Mutating a nanobody against an arsenate reductase family protein

The starting design was a nanobody (VHH) that lay across the strands and neighbouring loops and helices of its target, an arsenate reductase-related protein from Gammaproteobacteria. All structures here were computed, and the binding outcomes were judged from those models rather than measured.

Target sequence: MANTSTPPVLYGIKNCDTVKKARKWLDANNIEYVFHDFRSDGLHANQLKKWFSQADITTVVNKRSTTWKQLDHADQQALEAGHGQAIIMANPTLIKRPVLELNGEVTFGFKPEHYQTIFDQ

Starting nanobody: EVQLLESGGGEVQPGGSLRLSCAASGFTFSDYYMSWYRQAPGKQREWVSTILYGGASGYAESVKGRFTISRDNAKNTLYLQMSSLRAEDTAVYYCARQVTTDYSGRYYYYLDVWGQGTLVTVKP

The predicted pose of the binder on its target:
Amino acid sequence: MANTSTPPVLYGIKNCDTVKKARKWLDANNIEYVFHDFRSDGLHANQLKKWFSQADITTVVNKRSTTWKQLDHADQQALEAGHGQAIIMANPTLIKRPVLELNGEVTFGFKPEHYQTIFDQ
Amino acid sequence: EVQLLESGGGEVQPGGSLRLSCAASGFTFSDYYMSWYRQAPGKQREWVSTILYGGASGYAESVKGRFTISRDNAKNTLYLQMSSLRAEDTAVYYCARQVTTDYSGRYYYYLDVWGQGTLVTVKP
């Protein structure tokens, strides 16, 4: 569809092990990309709106995280109902990492074989 | 009407500096990723740099460390500060707005609005 390719965008937390693995994979494959660090660069409502339009709560939010477990019950229920964008904006460590935006599609998590499939398209 | 207008191009010696500007109008500038691309004579247009809503940015390897993208959301203006310019940086530089669109139930990224371009010439 697009006549001029756009760079992939990788989101995460710089020191997260899985994010580091994804960045090493991209670098090793000579893929130029934009990196967005949730802690230093923040989050924007348009990012979350897009991600929730393509994925449900179980894909976007890491319910095994300490951050999730420390949320009060009302906030957990709001997130499960898809109404918790403000909660995620305040607690970006809730997001499954890394998030890859490529060609308009959003992928959560990192596996080398999955990235190989995405980037071979 | 959505418009992007580049300025700041010109002739410069190797090792010199230029600052390009891109004035945006007709849309909520802060809601979009913005990019610089360049096209040298006889070559394909190539990505230079992209800046996200709040300032996170990335660069093509050929310009990393020499170019800095920035945005002023209050002035609806995108910038590219170029330094340590080399002959291979000679090109027409374009700013572009990146969108995501839902088309036939699928999401696509593309650059839907481009400026007219500004010429940068680095003397050999």

Numbering runs sequentially along each chain, without an antibody scheme. In CDR1, binder Y33 hydrogen-bonded to target Y11 and E101. In CDR2, T50 rested on target V34, L52 on V9, Y11, V34 and H36, and Y53 on H44, N46 and Q47. CDR3 supplied a salt bridge from R106 to target E105 and hydrogen bonds from Y109 to target K50 and E101. Binder Y37, W47, Q98, L111 and W114 lined the target's N-terminal stretch, T4 to P7.

1. D31N+S57W was predicted to impair binding severely relative to the starting design. Binder D31 had only grazed target N46, as S57 had target V34, and the mutant had no reliable placement. Tryptophan may have been too bulky beside the target strand, but its effect could not be separated from the loss of charge at position 31.

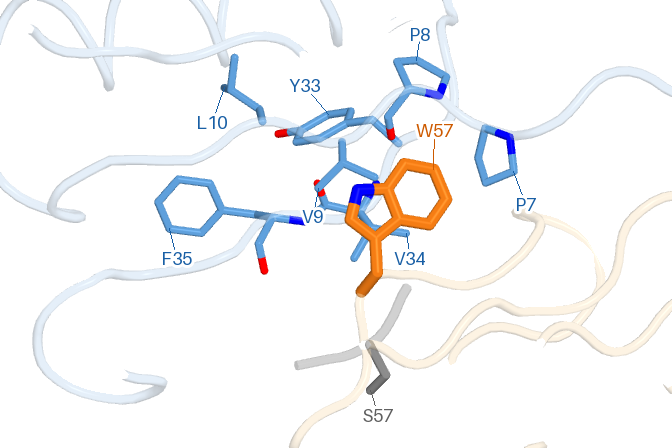
S57W is laid onto the earlier pose near target V9, Y33, V34 and F35, with the old side chain gray, the new one orange and target residues blue. These views use one predicted model apiece and draw its polar contacts as dashes; the description keeps to bonds found in a majority of the models.

2. G58E+Y107P was predicted to weaken binding greatly. Binder G58 had lain just within reach of target Y33 and V34, while Y107 had leaned on target Q54. No convincing complex remained. Glutamate could have crowded the strand, and proline, besides removing an aromatic ring, could have bent CDR3.

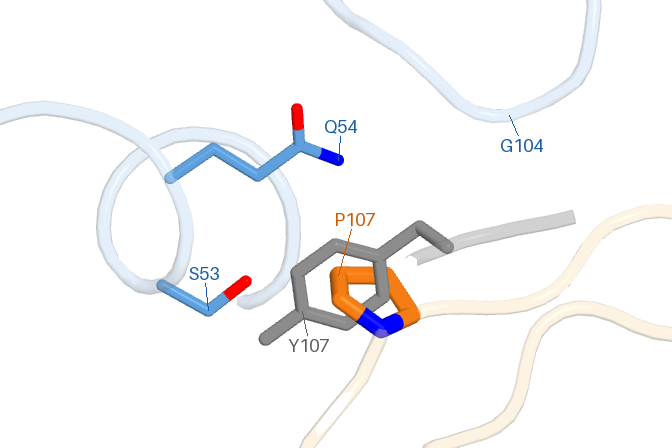
Y107P is overlaid on the earlier pose beside target S53, Q54 and G104.

3. With Y33P+D102Y+Y103D, binding was predicted to weaken. Proline at binder position 33 could not replace the tyrosine's hydrogen bonds to target Y11 and E101. Binder L52 also lost contact with target Y11, and Y53 with target N46. Positions 102 and 103 had no lasting contacts before or after, so Y33P seemed the likeliest cause, though it was not tested alone.

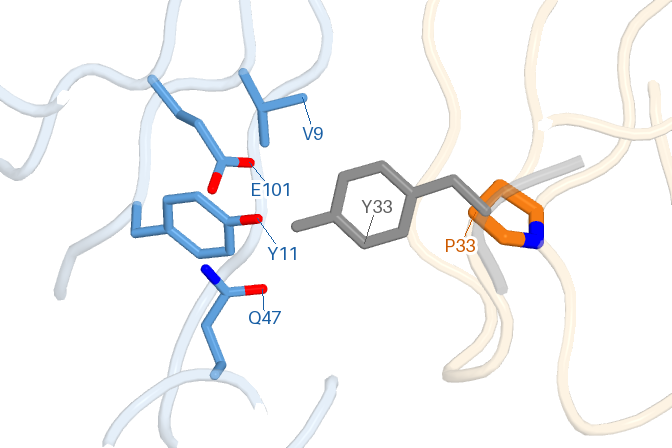
Y33P is shown with target V9, Y11, Q47 and E101.

4. D31S+T50M+L52V was predicted to impair binding heavily. Binder T50 and L52 had together covered the largely hydrophobic patch around target V34, and the variant could not be placed with confidence. Valine is shorter than leucine and might have left part of that patch uncovered, but the other two mutations could also have contributed.

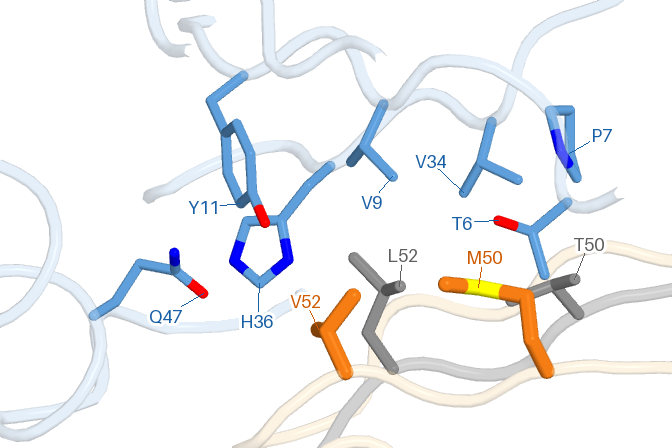
L52V and T50M appear with target P7, V9, Y11, V34 and H36.

5. T50I alone was predicted to weaken binding sharply. The binder's threonine had sat against target V34, whereas isoleucine gave no dependable pose. A more hydrophobic residue might seem a natural partner for valine, and the contacts did not explain the result. The extra bulk or the missing hydroxyl may have mattered.

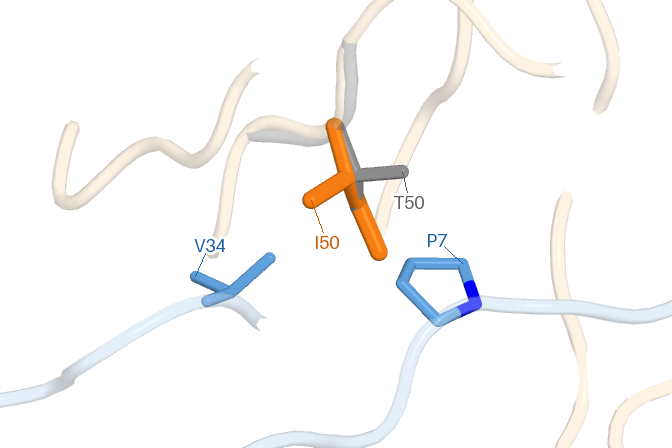
T50I is superimposed on the earlier pose next to target P7 and V34.

6. Y108V was predicted to leave binding about the same. Binder Y108 had brushed target N103 and G104, and the valine just reached target K50. Nearby, binder Y107 gained a hydrogen bond and packing with target E101, while Y109 lost both with K50. These shifts may have cancelled out, and the mutation was not kept.

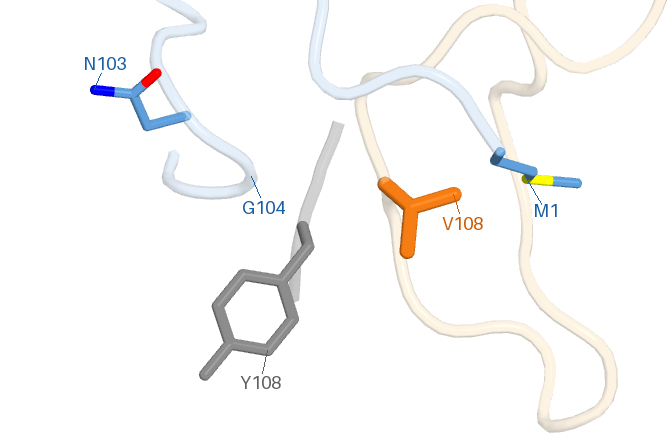
Y108V is drawn with target M1, N103 and G104.

7. T50M+Y107S was predicted to impair binding. Methionine at binder position 50 retained the contact with target V34 and also reached P7, but serine at 107 gave up the ring's packing against target Q54. That loss may have outweighed the added contact, or methionine may have carried a cost of its own.

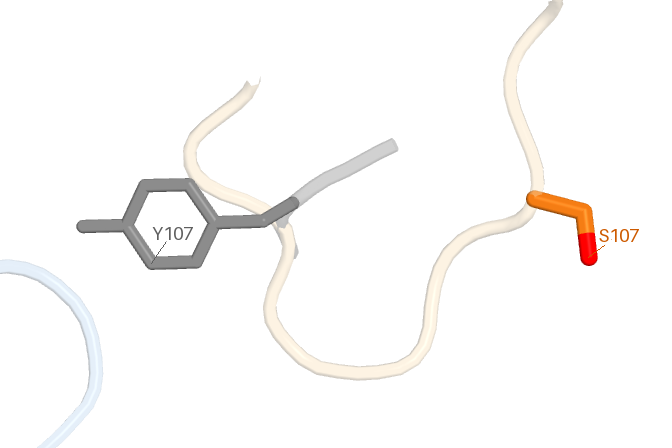
Y107S is shown with the old binder laid onto the new pose and no target residue near enough to draw.

8. For Y53F+Q98R, the prediction was much weaker binding. Binder Y53 had lain against target H44, N46 and Q47, and Q98 against target T6, but no trustworthy pose emerged for the mutant. The tyrosine hydroxyl may have suited its polar surroundings, or a long, charged arginine may have fitted poorly beside T6.

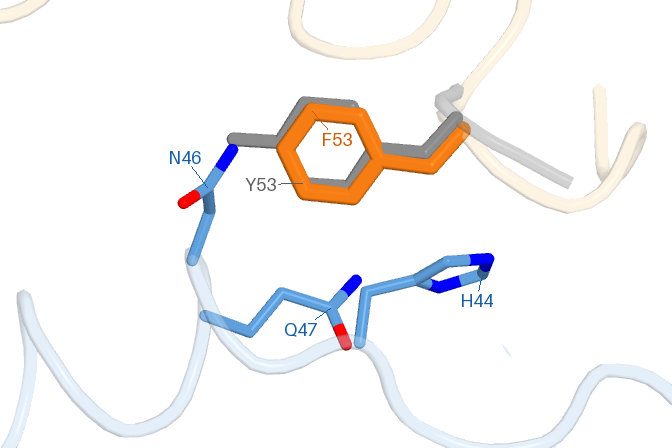
Y53F is placed on the earlier pose among target H44, N46 and Q47.

9. L111Q was predicted to impair binding drastically. The binder's leucine had nestled against target T4 and T6, and with glutamine the model found no secure arrangement. In this design, a nonpolar surface against the two threonines apparently helped hold the target's N-terminal stretch.

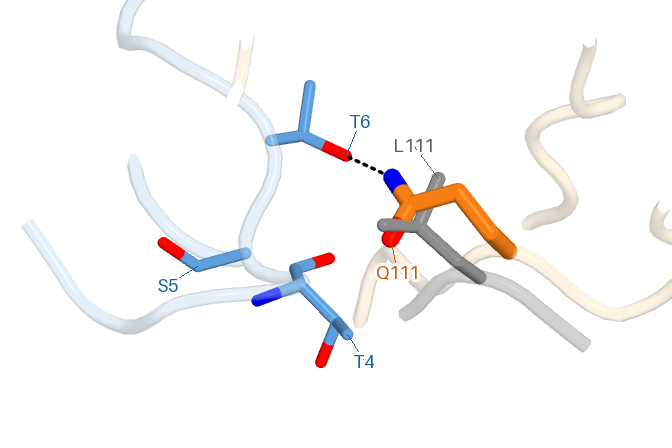
L111Q is shown alongside target T4, S5 and T6.

10. Y109T was predicted to improve binding and gave the best design so far. The binder surrendered the tyrosine's hydrogen bonds to target K50 and E101, while threonine touched target T6 and N103 and hydrogen-bonded to the backbone of G104. Binder T100 also came against target G104, and Y107 bonded to the backbone of target S53. The smaller side chain plausibly let CDR3 settle more snugly, making up for the lost bonds.

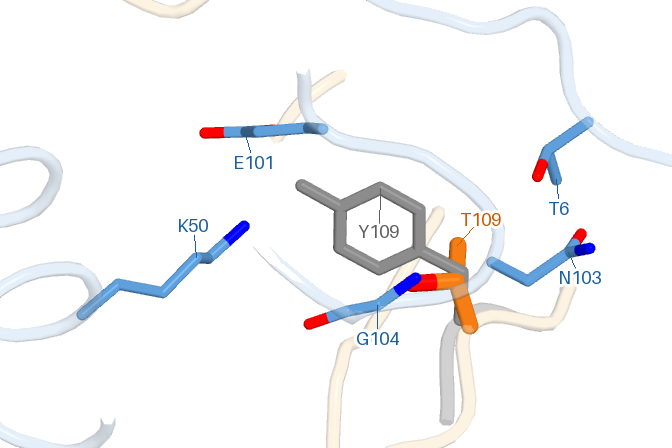
Y109T is pictured with target T6, K50, E101, N103 and G104.

11. Adding G54M+S104G was predicted to strengthen binding, and both mutations were carried forward. Binder G54 had made no persistent contact, whereas methionine reached target H44, whose ring offered a surface for a flexible, nonpolar side chain. Binder position 104 had no stable contact in either form. The new packing was the visible explanation, although glycine could also have helped by relaxing CDR3.

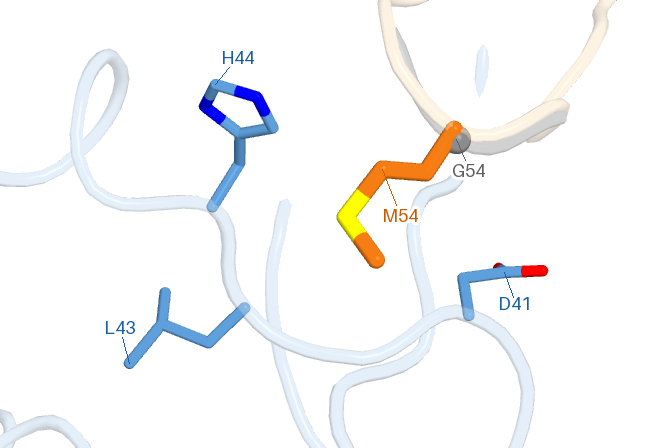
G54M appears beside target D41, L43 and H44.

12. D31H+G58M+Q98I was predicted to weaken binding greatly against the best design so far. Binder D31 and G58 had made only glancing contacts, Q98 had rested on target T6, and the mutant lacked a credible pose. As in trial 2, a side chain at position 58 may have crowded target Y33 and V34, but the mutations were not separated.

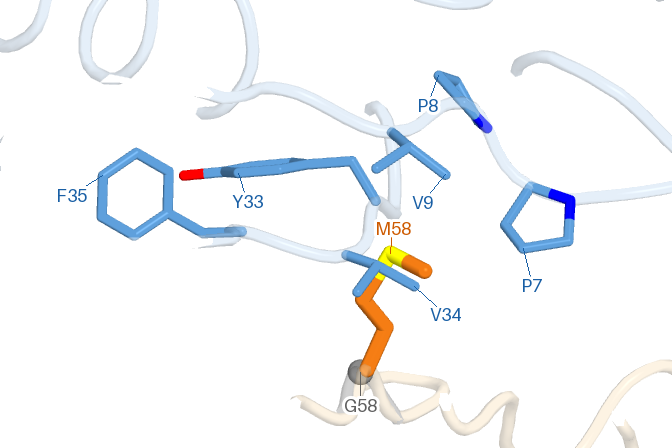
G58M is laid onto the earlier pose near target V9, Y33, V34 and F35.

13. F29L+G105L+Y107F was predicted to improve binding, and all three were kept. Binder F107 still lay against target Q54 and G104, though the hydrogen bond to the S53 backbone was gone. Neither new leucine held a steady contact. Binder Y33 gained packing with target V9 and E101 and a hydrogen bond to Q47, while L52 lost touch with target H36. The benefit may have come from a subtle reseating, with no single mutation clearly responsible.

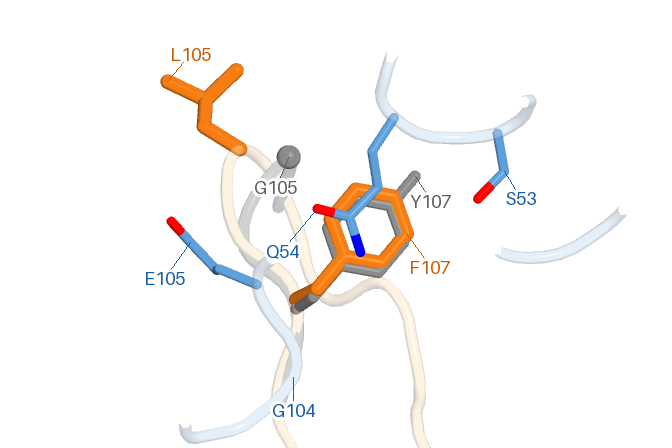
Y107F and G105L are shown with target S53, Q54, G104 and E105.

14. S57T+T100W made little difference to predicted binding and was not adopted. Binder position 57 stayed at the margin of the interface. Tryptophan at 100 lay against target K50 and S53 but lacked the threonine's hydrogen bond to K50. Binder F107 shifted from target G104 to S53, and T109 exchanged its hydrogen bond to G104 for packing. Added surface contact seemed roughly to offset the lost polar bonds.

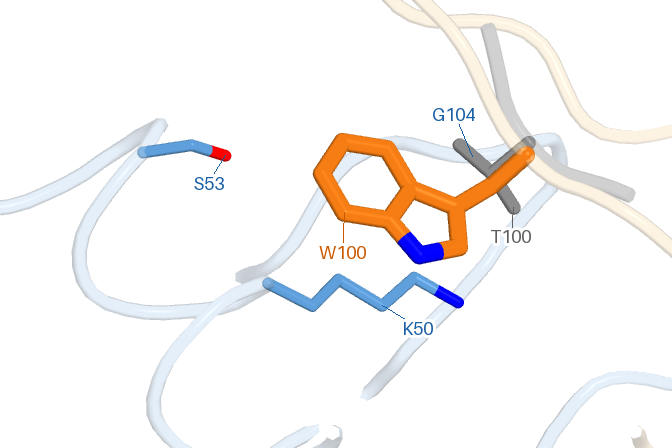
T100W is drawn next to target K50, S53 and G104.

15. M54H+S57V+T100E was predicted to impair binding severely. Binder H54 kept contact with target L43 and H44 while trading H36 for D41, V57 skimmed target V34, and E100 formed a salt bridge with target K50. Binder L52 regained target H36, and binder Y33 lost its packing with E101. These contacts did not readily explain so large a drop, though burying more polar groups may have been costly.

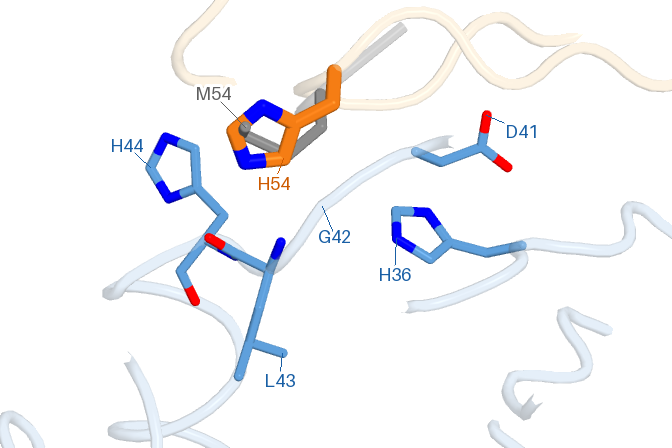
M54H is shown among target H36, D41, L43 and H44.

16. With T50I+M54Y, binding was predicted to weaken greatly. Binder T50 had touched target V34, and M54 had fitted against target H36, L43 and H44, but the mutant had no reliable pose. T50I had done the same alone in trial 5, so this result said little about tyrosine at 54.

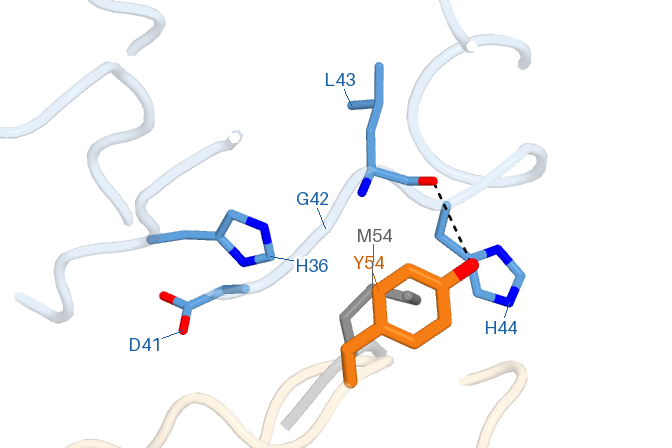
M54Y is overlaid on the earlier pose by target H36, D41, L43 and H44.

17. D31T+L111Q was predicted to leave binding essentially unchanged and was not retained. Binder T31 still only grazed target N46. Q111 lost contact with target T6 but stayed against T4 and hydrogen-bonded to its backbone, while binder Q44 reached target N3. The contrast with trial 9 suggested that context mattered: the mutations adopted since then, or D31T itself, may have made glutamine tolerable.

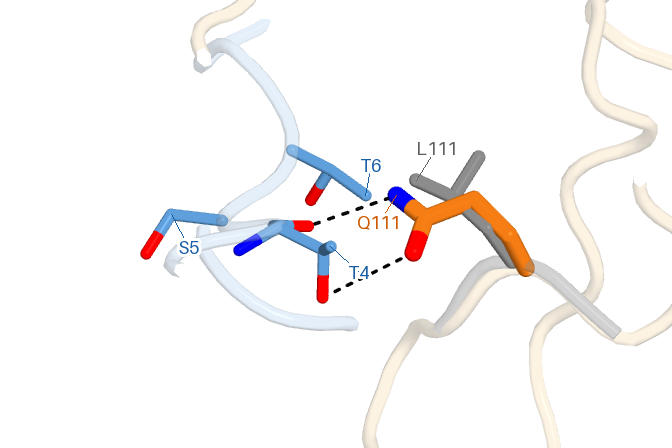
L111Q is pictured beside target T4, S5 and T6.

18. G58L was predicted to impair binding drastically. The binder's glycine had sat just off target Y33 and V34, and leucine left no convincing complex. This single mutation supported the suspicion from trials 2 and 12: position 58 probably lacked room for a large side chain, or needed glycine's backbone freedom.

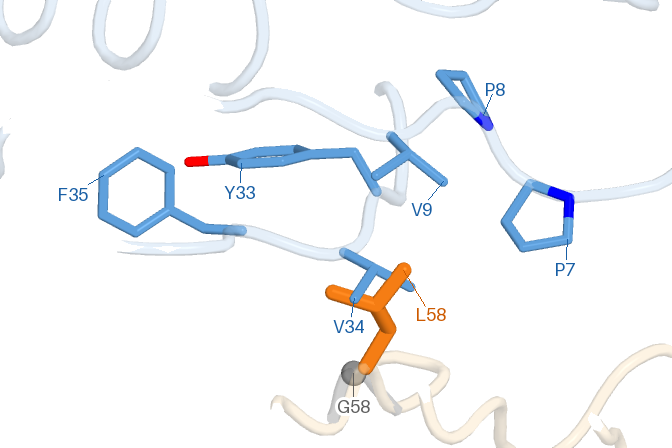
G58L is superimposed on the earlier pose near target V9, Y33, V34 and F35.

The best design overall came from trial 13 and carried F29L+G54M+S104G+G105L+Y107F+Y109T. It was predicted to bind far better than the starting design, with a confidently modelled interface.

Final nanobody: EVQLLESGGGEVQPGGSLRLSCAASGFTLSDYYMSWYRQAPGKQREWVSTILYMGASGYAESVKGRFTISRDNAKNTLYLQMSSLRAEDTAVYYCARQVTTDYGLRFYTYLDVWGQGTLVTVKP

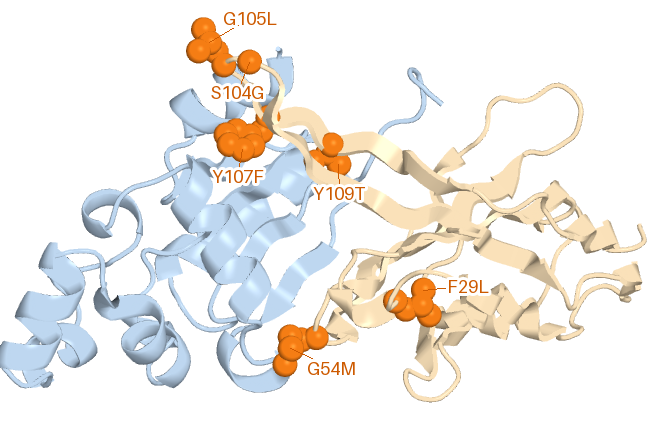
The whole final complex is shown with the target pale blue, the binder pale orange and the side chains that differ from the start as orange spheres.

The predictions favored a binder that covered the target's V9, Y11 and V34 patch with Y33, T50 and L52, with the tyrosine also hydrogen-bonding to target Y11, Q47 and E101. Beside that patch, the preferred design placed aromatic Y53 and flexible, nonpolar M54 around target H44. In CDR3, the clearest gain came from a small, hydrogen-bonding threonine at 109. It was accompanied by a ring at 107 against target Q54, an uncharged residue at 100 against K50, and the untested R106 salt bridge to E105. Binder Y37, W47, Q98, L111 and W114 held the target's N-terminal stretch.

The models argued most directly against a large side chain at binder position 58 and isoleucine at 50, and tolerated glutamine at 111 in only one of two settings. Proline at 33 or 107, serine at 107, valine at 52, tryptophan at 57, glutamate at 100 and replacements of Q98 also appeared in designs with weaker predicted binding, although always alongside other mutations.